# Side-chain replacements in a nanobody against a MarR family regulator

The target is a DNA-binding MarR family transcriptional regulator from Actinomycetes: MPIEEWPTMTTEPTPRADTAPDDRAAPAPEDLLEPLALVVRGHHDDLTAVAARHGLSTSQARALIALTEPMPMSALAAHLVCDASNATGLIGRMEARGLVVRTPAPGDRRSKVASRTPEGTALAHTIRAEMRAVHGALEALTPEERTALLPLLERLGQLLYA

The starting binder is a nanobody: QVQLVEYGGGSVQAGGYLRLSCVASGSIFYRYVMGWYRQAPGKERELVASINPGGGKYYADSVKGRFTISRDNAKNTVYLQMNSLKPEDTAVYYCAAMSMTWYGSTYWGQGTQVTVSS

Here is the predicted structure of the unmutated complex.
């Protein structure tokens, strides 16, 4: 599992001198980085714990969830880029456990298509059901907060991958 | 959440060409693996071509050298250029967006008919 690879961060912004929020000044981009990192870390920690209960690495659990449809090994490996050096090995271990199968693509024995078995599908559903940390936090927000948050998350995603 | 609309199907003689396009709605299109699947009458749906967010491509052996997949992330569009068409290519072609994020799903278009006559 990769260690959080944050570059050497500048020191955290100095807290404002008073205790009251000051909404006259917008947060700097730097003010948003730590809250964002904590949410990402929370999801990652939840996944790691749930996957471990089922004898899977984090990457194996991600691969299992991703295989909602049969897909080429190359597409799956691209999805797991941070773990790509071992994509063949992790799928092989899941295959040995009966969670996935690899079949030659029709007409192309060099290309393999990965798919979940019924056992793999059941486990993927169980893992998703057991992952409650970020979901529970979102449920605790008000409907108004979720309404405001959704378009902001969508826009940030677009900006990241524009 | 993600809607997909296919364009470009139709009828053509063997040896001809068609270009399919699939326009996606959604703010994270370029994080999806985009694919074209096809289903001929009486057959199971099969993956024809896919393209990763980073541009890596896959083709079924039956279409290699004849079909080309590409994506234009600025237009949220994926294309399938189909050259040297054969009657065996006759099928309903479906665009798919395969979210590999934790909470994502696979989204399907409604399909577009491609008919290749001898």
């Amino acid at each position: 599992m990769p260690i959080e690879e944050w570059p050497t961060m500048t020191t955290e912004p100095t807290p404002r001198a008073d205790t009251a929020p000051d909404d006259r000044a917008a947060p700097a981009p730097e003010d948003l980085l730590e809250p964002l990192a904590l949410v990402v870390r929370g999801h990652h920690d939840d996944l790691t714990a749930v996957a471990a209960r089922h004898g899977l690495s984090t990457s194996q659990a991600r691969a299992l969830i991703a295989l909602t449809e049969p897909m080429p090994m190359s597409a799956l490996a691209a999805h797991l880029v941070c773990d790509a050096s071992n994509a063949t090995g992790l799928i092989g271990r899941m295959e040995a456990r009966g969670l996935v199968v690899r079949t030659p693509a029709p007409g192309d024995r060099r290309s393999k298509v990965a798919s979940r078995t019924p056992e793999g599908t059941a486990l993927a559903h169980t893992i998703r059901a057991e992952m409650r940390a970020v979901h529970g936090a979102l449920e605790a927000l008000t409907p108004e907060e979720r309404t405001a948050l959704l378009p902001l998350l969508e826009r940030l995603g677009q900006l990241l991958y524009a | 959440q993600v809607q997909l609309v296919e364009y470009g199907g139709g009828s053509v003689q063997a040896g001809g060409y068609l270009r399919l396009s699939c326009v996606a709605s959604g703010s994270i299109f370029y994080r999806y693996v985009m694919g074209w699947y096809r289903q001929a009458p009486g057959k199971e749906r099969e993956l024809v071509a896919s393209i990763n967010p980073g541009g890596g491509k896959y083709y079924a052996d039956s279409v290699k050298g004849r079909f080309t997949i590409s994506r234009d992330n600025a237009k949220n569009t994926v294309y399938l250029q189909m050259n040297s068409l054969k009657p065996e290519d006759t099928a309903v072609y479906y665009c798919a967006a395969m979210s590999m994020t934790w909470y994502g799903s696979t989204y399907w278009g409604q399909g577009t008919q491609v008919t290749v006559s001898s």

Numbering is sequential along each chain, with no antibody scheme applied. All structures and binding effects here are computed rather than measured.

The site is made mostly of helices and loops. In the starting model, the binder's CDR3 loop places W102 among target H43, I65, R128 and M131, and M100 against target H79. Y58 of CDR2 rests on target P72, while Y30 of CDR1 lies against target Q158 and Y161. Each candidate makes replacements in the incumbent, the best binder so far, and is compared with it.

1. With Y58I, the binder's predicted hold on the target is essentially unchanged. The pose shifts, and isoleucine meets target A75 where tyrosine met P72. One nonpolar contact appears to substitute for another. The starting design remains the incumbent.

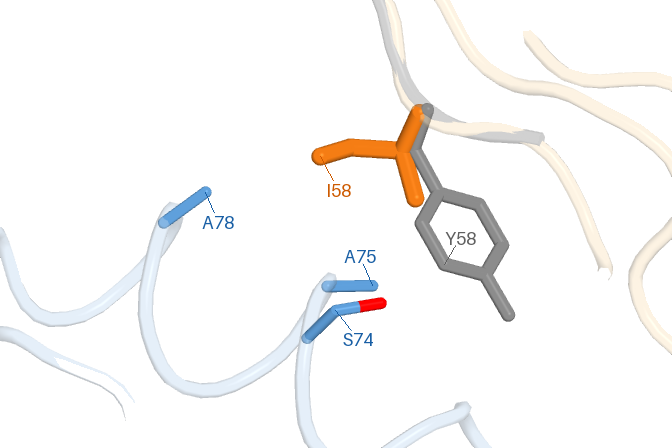
Y58I near target S74, A75 and A78, with the old binder laid onto the new pose, the old side chain gray, the new one orange and target residues blue. Throughout, dashed lines are the polar contacts of just the one model drawn; only those that persist from model to model count as bonds in the text.

2. The replacements are M100T and W102Y, and the modelled hold is neither tighter nor looser. Threonine only grazes target H79. In a shifted pose, Y102 keeps target H43 and M131 but exchanges I65 and R128 for target L47 and R62, suggesting that this patch accepts another aromatic ring. Neither replacement is kept.

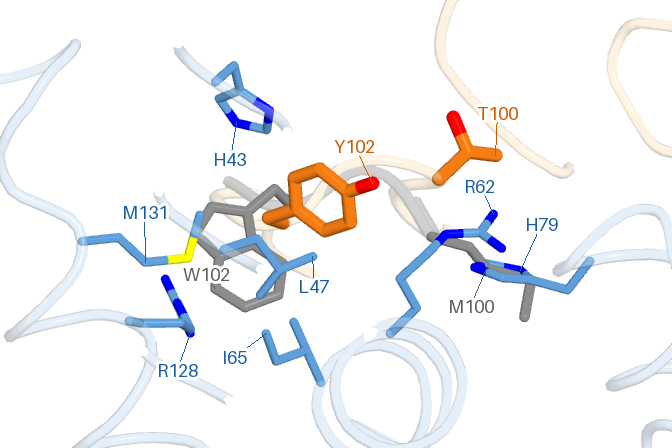
M100T and W102Y with target H43, L47, R62, I65, H79, R128 and M131.

3. With W102K in place, predicted binding is far weaker than for the incumbent. No reliable pose emerges, so the lysine's contacts are unknown. A flexible cation is probably a poor substitute for a broad ring beside the target's nonpolar I65 and M131 and positive R128. Tryptophan stays.

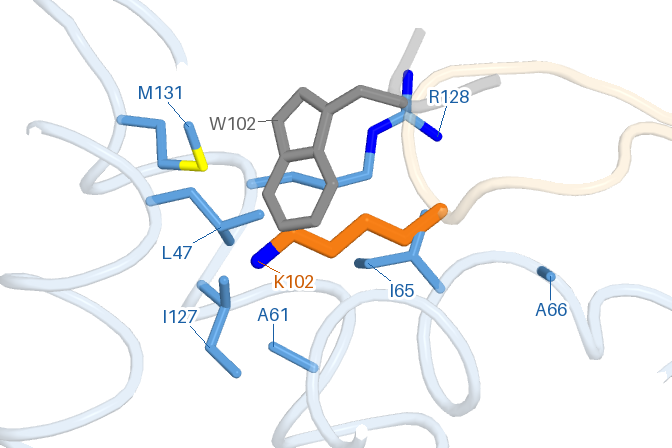
W102K laid onto the earlier pose, near target I65, R128 and M131.

4. S27T with Y58R is predicted to weaken binding. Binder S27 only brushed target E154 and Q158, whereas Y58 lay on target P72. The candidate cannot be placed with confidence and is dropped. Losing the ring against proline is a plausible cause, but the two effects are not separated.

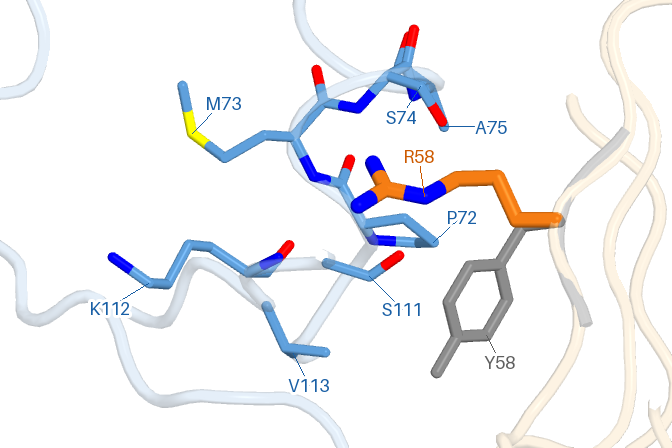
Y58R laid onto the earlier pose, near target P72, S74, A75 and S111.

5. With S50E, the computed hold loosens. This CDR2 serine has no consistent target contact, and the candidate's pose is uncertain, so contacts do not explain the loss. A longer, charged side chain may be hard to accommodate here. Serine is retained.

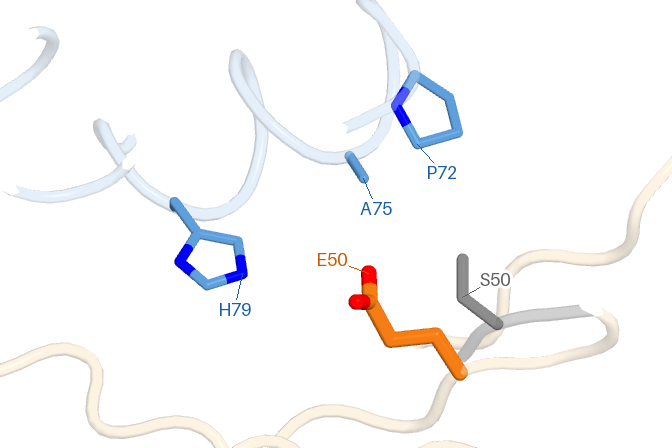
S50E with target P72, A75 and H79.

6. Pairing S27T with Y58W gives a predicted hold that is neither tighter nor looser. T27 meets target E154, while W58 keeps target P72, adds V113 and hydrogen-bonds to S111. Binder W102, however, gives up target I65 and R128 for R62, perhaps offsetting these gains. The incumbent stands. Since candidate 4 also carries S27T, the comparison points to arginine as its liability.

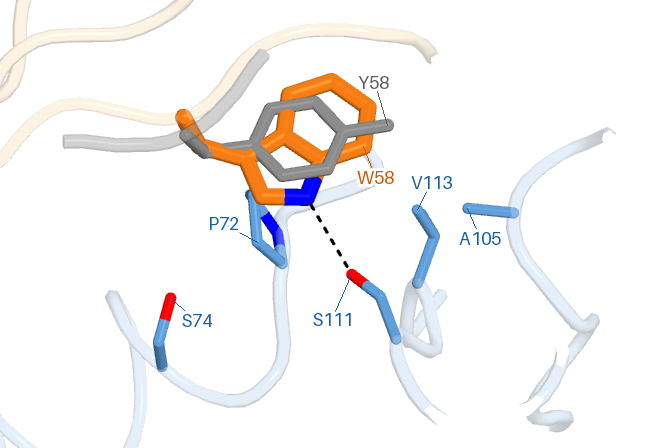
Y58W with target P72, S111 and V113.

7. With I28F and G104D in place, modelled binding is stronger than for the incumbent. In CDR1, I28 had no lasting contact, but the larger phenylalanine reaches L150 and E154 on a target helix. D104, like the glycine before it, only skims target R128. The pose shifts, bringing binder Y30 onto target G157 and binder V33 onto target H79, which also gains a hydrogen bond with binder S50. The ring has the more visible role, although neither replacement is isolated. Both enter the new incumbent.

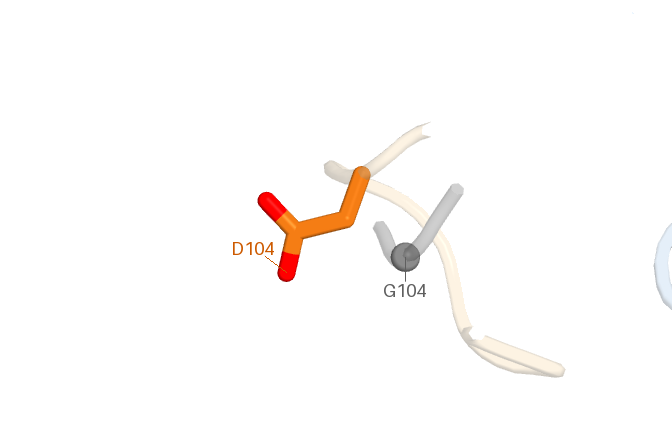
G104D, with no target residue close enough to be drawn.

8. G56N is predicted to strengthen binding. Glycine scarcely reached target H79, whereas the asparagine amide hydrogen-bonds to the backbone of target A78. Elsewhere, binder D104 and T106 gain hydrogen bonds to target H125 and E69, respectively, and binder D61 stops pressing on the like-charged target D108. The benefit may therefore be partly indirect. N56 is carried forward.

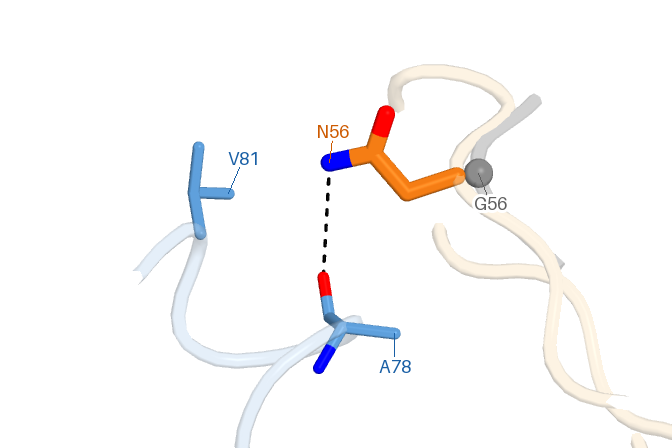
G56N with target A78 and V81.

9. With G54P, the expected hold is about the same. Proline lies against target Y161, which glycine hardly touched, but binder N56 loses its bond to target A78. The gain and loss in CDR2 may cancel, and the incumbent keeps glycine.

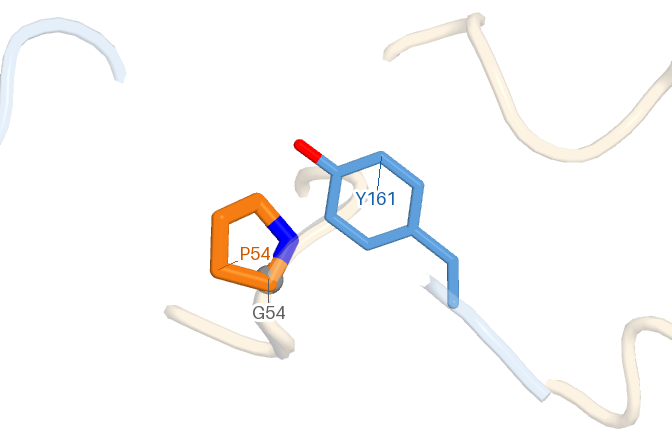
G54P with target Y161.

10. The replacements are F28M and N52Y, and the predicted hold is looser. Methionine keeps target E154 but loses L150. Y52 preserves asparagine's contact with target H79 and adds a hydrogen bond, yet binder V33 and S50 both lose that histidine, and binder N56 loses target A78. The bulky tyrosine may displace its neighbours, though either replacement could be responsible. Both are discarded.

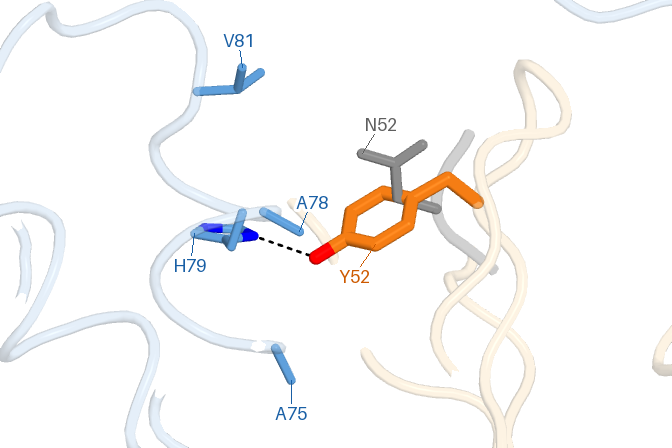
N52Y with target A75, A78, H79 and V81.

11. With M100F and T101F in place, computed binding is about the same as for the incumbent. Methionine touched target A66, M71 and H79, of which F100 keeps only H79. F101 settles against target H43, I65 and M131, where threonine made only glancing contacts. Binder Y30 also loses target Y161, and binder N56 its bond to target A78. Packing seems merely redistributed, and the pair is not adopted.

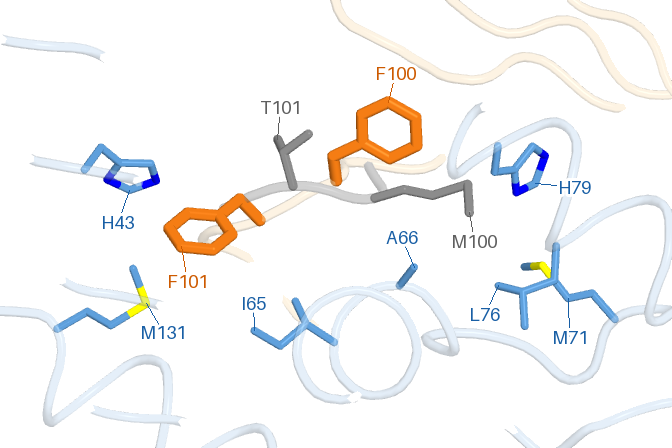
M100F and T101F with target H43, I65, A66, M71, H79 and M131.

12. Y58L with Y103D is predicted to weaken binding greatly. In the incumbent, Y58 covers target P72, S74 and A75, while Y103 lightly touches target T68 and R128. The candidate has no dependable pose and is rejected. Position 58 tolerated isoleucine earlier, which casts suspicion on the new charge beside binder D104, but that tolerance was seen in a different incumbent.

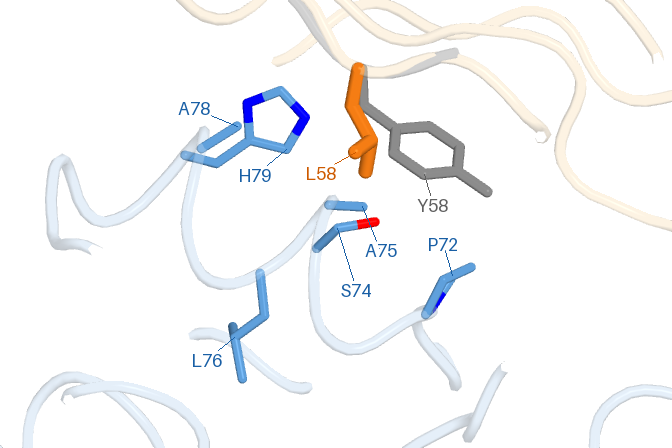
Y58L laid onto the earlier pose, near target P72, S74 and A75.

13. With S50K and G54F, the modelled hold loosens sharply. S50 had hydrogen-bonded to target H79, and G54 lay at the edge of target Y161. The new contacts cannot be assigned reliably. Together with S50E, the result suggests that position 50 disfavours long, charged side chains, although phenylalanine may contribute. The incumbent is unchanged.

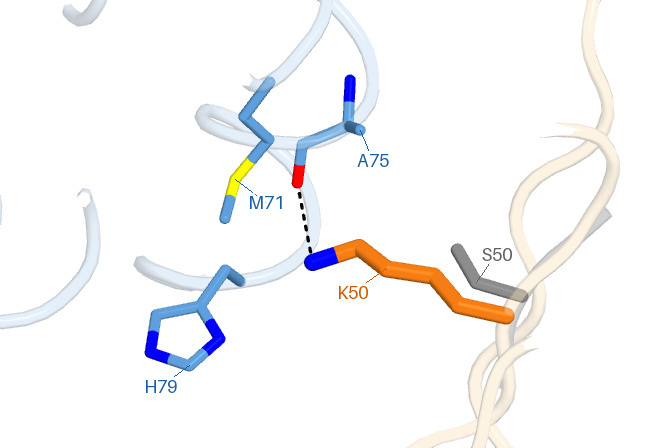
S50K with target M71, A75 and H79.

14. Combining G55R with M98I makes the predicted hold tighter. Arginine reaches the backbone of target A162 with a hydrogen bond, where glycine had no steady partner. Branched isoleucine fits against target E69 and M71, which methionine only brushed. The backbone of binder S99 gains a hydrogen bond to target T68, and binder D104 forms a salt bridge with target R128. These gains apparently outweigh losing the N56 bond to target A78 and the packing of D104 on target H125. The replacements share the credit and enter the incumbent together.

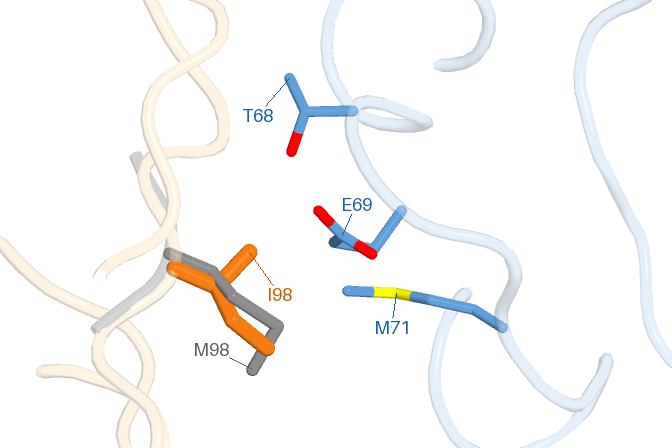
M98I with target T68, E69 and M71.

15. With Y30L and G54E in place, predicted binding is weaker than for the incumbent. Leucine keeps tyrosine's partners, target G157, Q158 and Y161. Glutamate lies against target Y161 and hydrogen-bonds to it, where glycine barely reached. These contacts do not explain the decline, which might reflect lost aromatic surface or the cost of stripping water from a carboxylate. Neither replacement is kept.

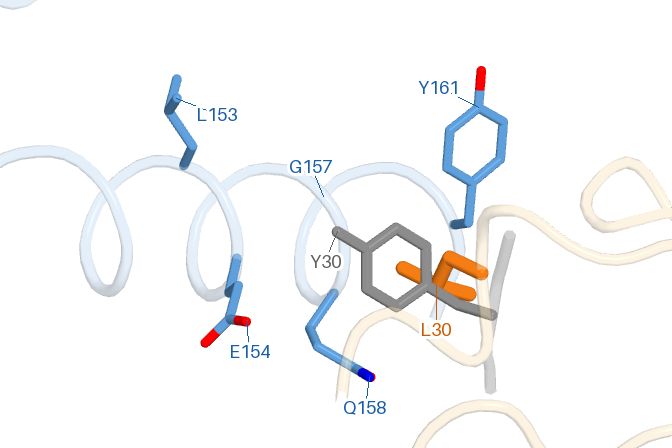
Y30L with target G157, Q158 and Y161.

The best design overall is candidate 14, which carries I28F, G55R, G56N, M98I and G104D. Its interface is modelled with confidence, and its predicted binding is far better than that of the starting design.

Its sequence is: QVQLVEYGGGSVQAGGYLRLSCVASGSFFYRYVMGWYRQAPGKERELVASINPGRNKYYADSVKGRFTISRDNAKNTVYLQMNSLKPEDTAVYYCAAISMTWYDSTYWGQGTQVTVSS

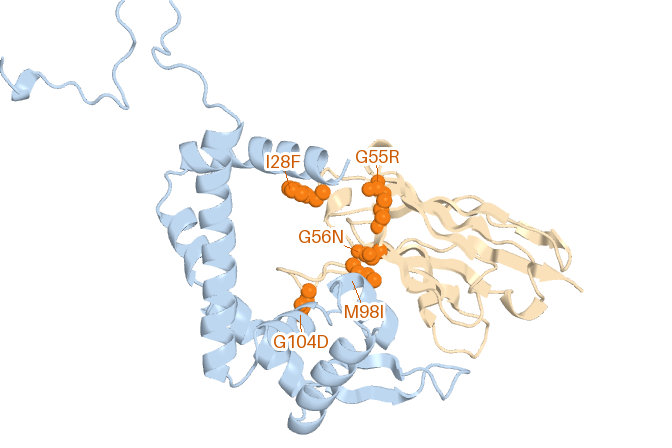
The final complex, with the target pale blue, the binder pale orange and the side chains that differ from the start as orange spheres.

For this target, the predictions favour nonpolar packing supported by well-placed polar groups. In CDR1, aromatic F28 and Y30 cover the target helix from L150 to Y161. In CDR3, hydrophobic I98 and M100 meet the surface around target M71, and an aromatic residue at 102 rests on target H43. Acidic binder D104 ends up pairing with target R116 and R128 and hydrogen-bonding to H125.

Around target H79, the models favour compact binder residues: V33, S50 and N52. Binder position 58 suits a ring over target P72, with isoleucine tolerated in the starting design. A long hydrogen-bond donor at 55 reaches the target backbone, and asparagine at 56 helps when introduced, although its own hydrogen bond does not persist.

The predictions argue against lysine at binder position 102, arginine at 58 and long, charged residues at 50. They also disfavour F28M with N52Y, Y58L with Y103D, and Y30L with G54E, without singling out either member of a pair.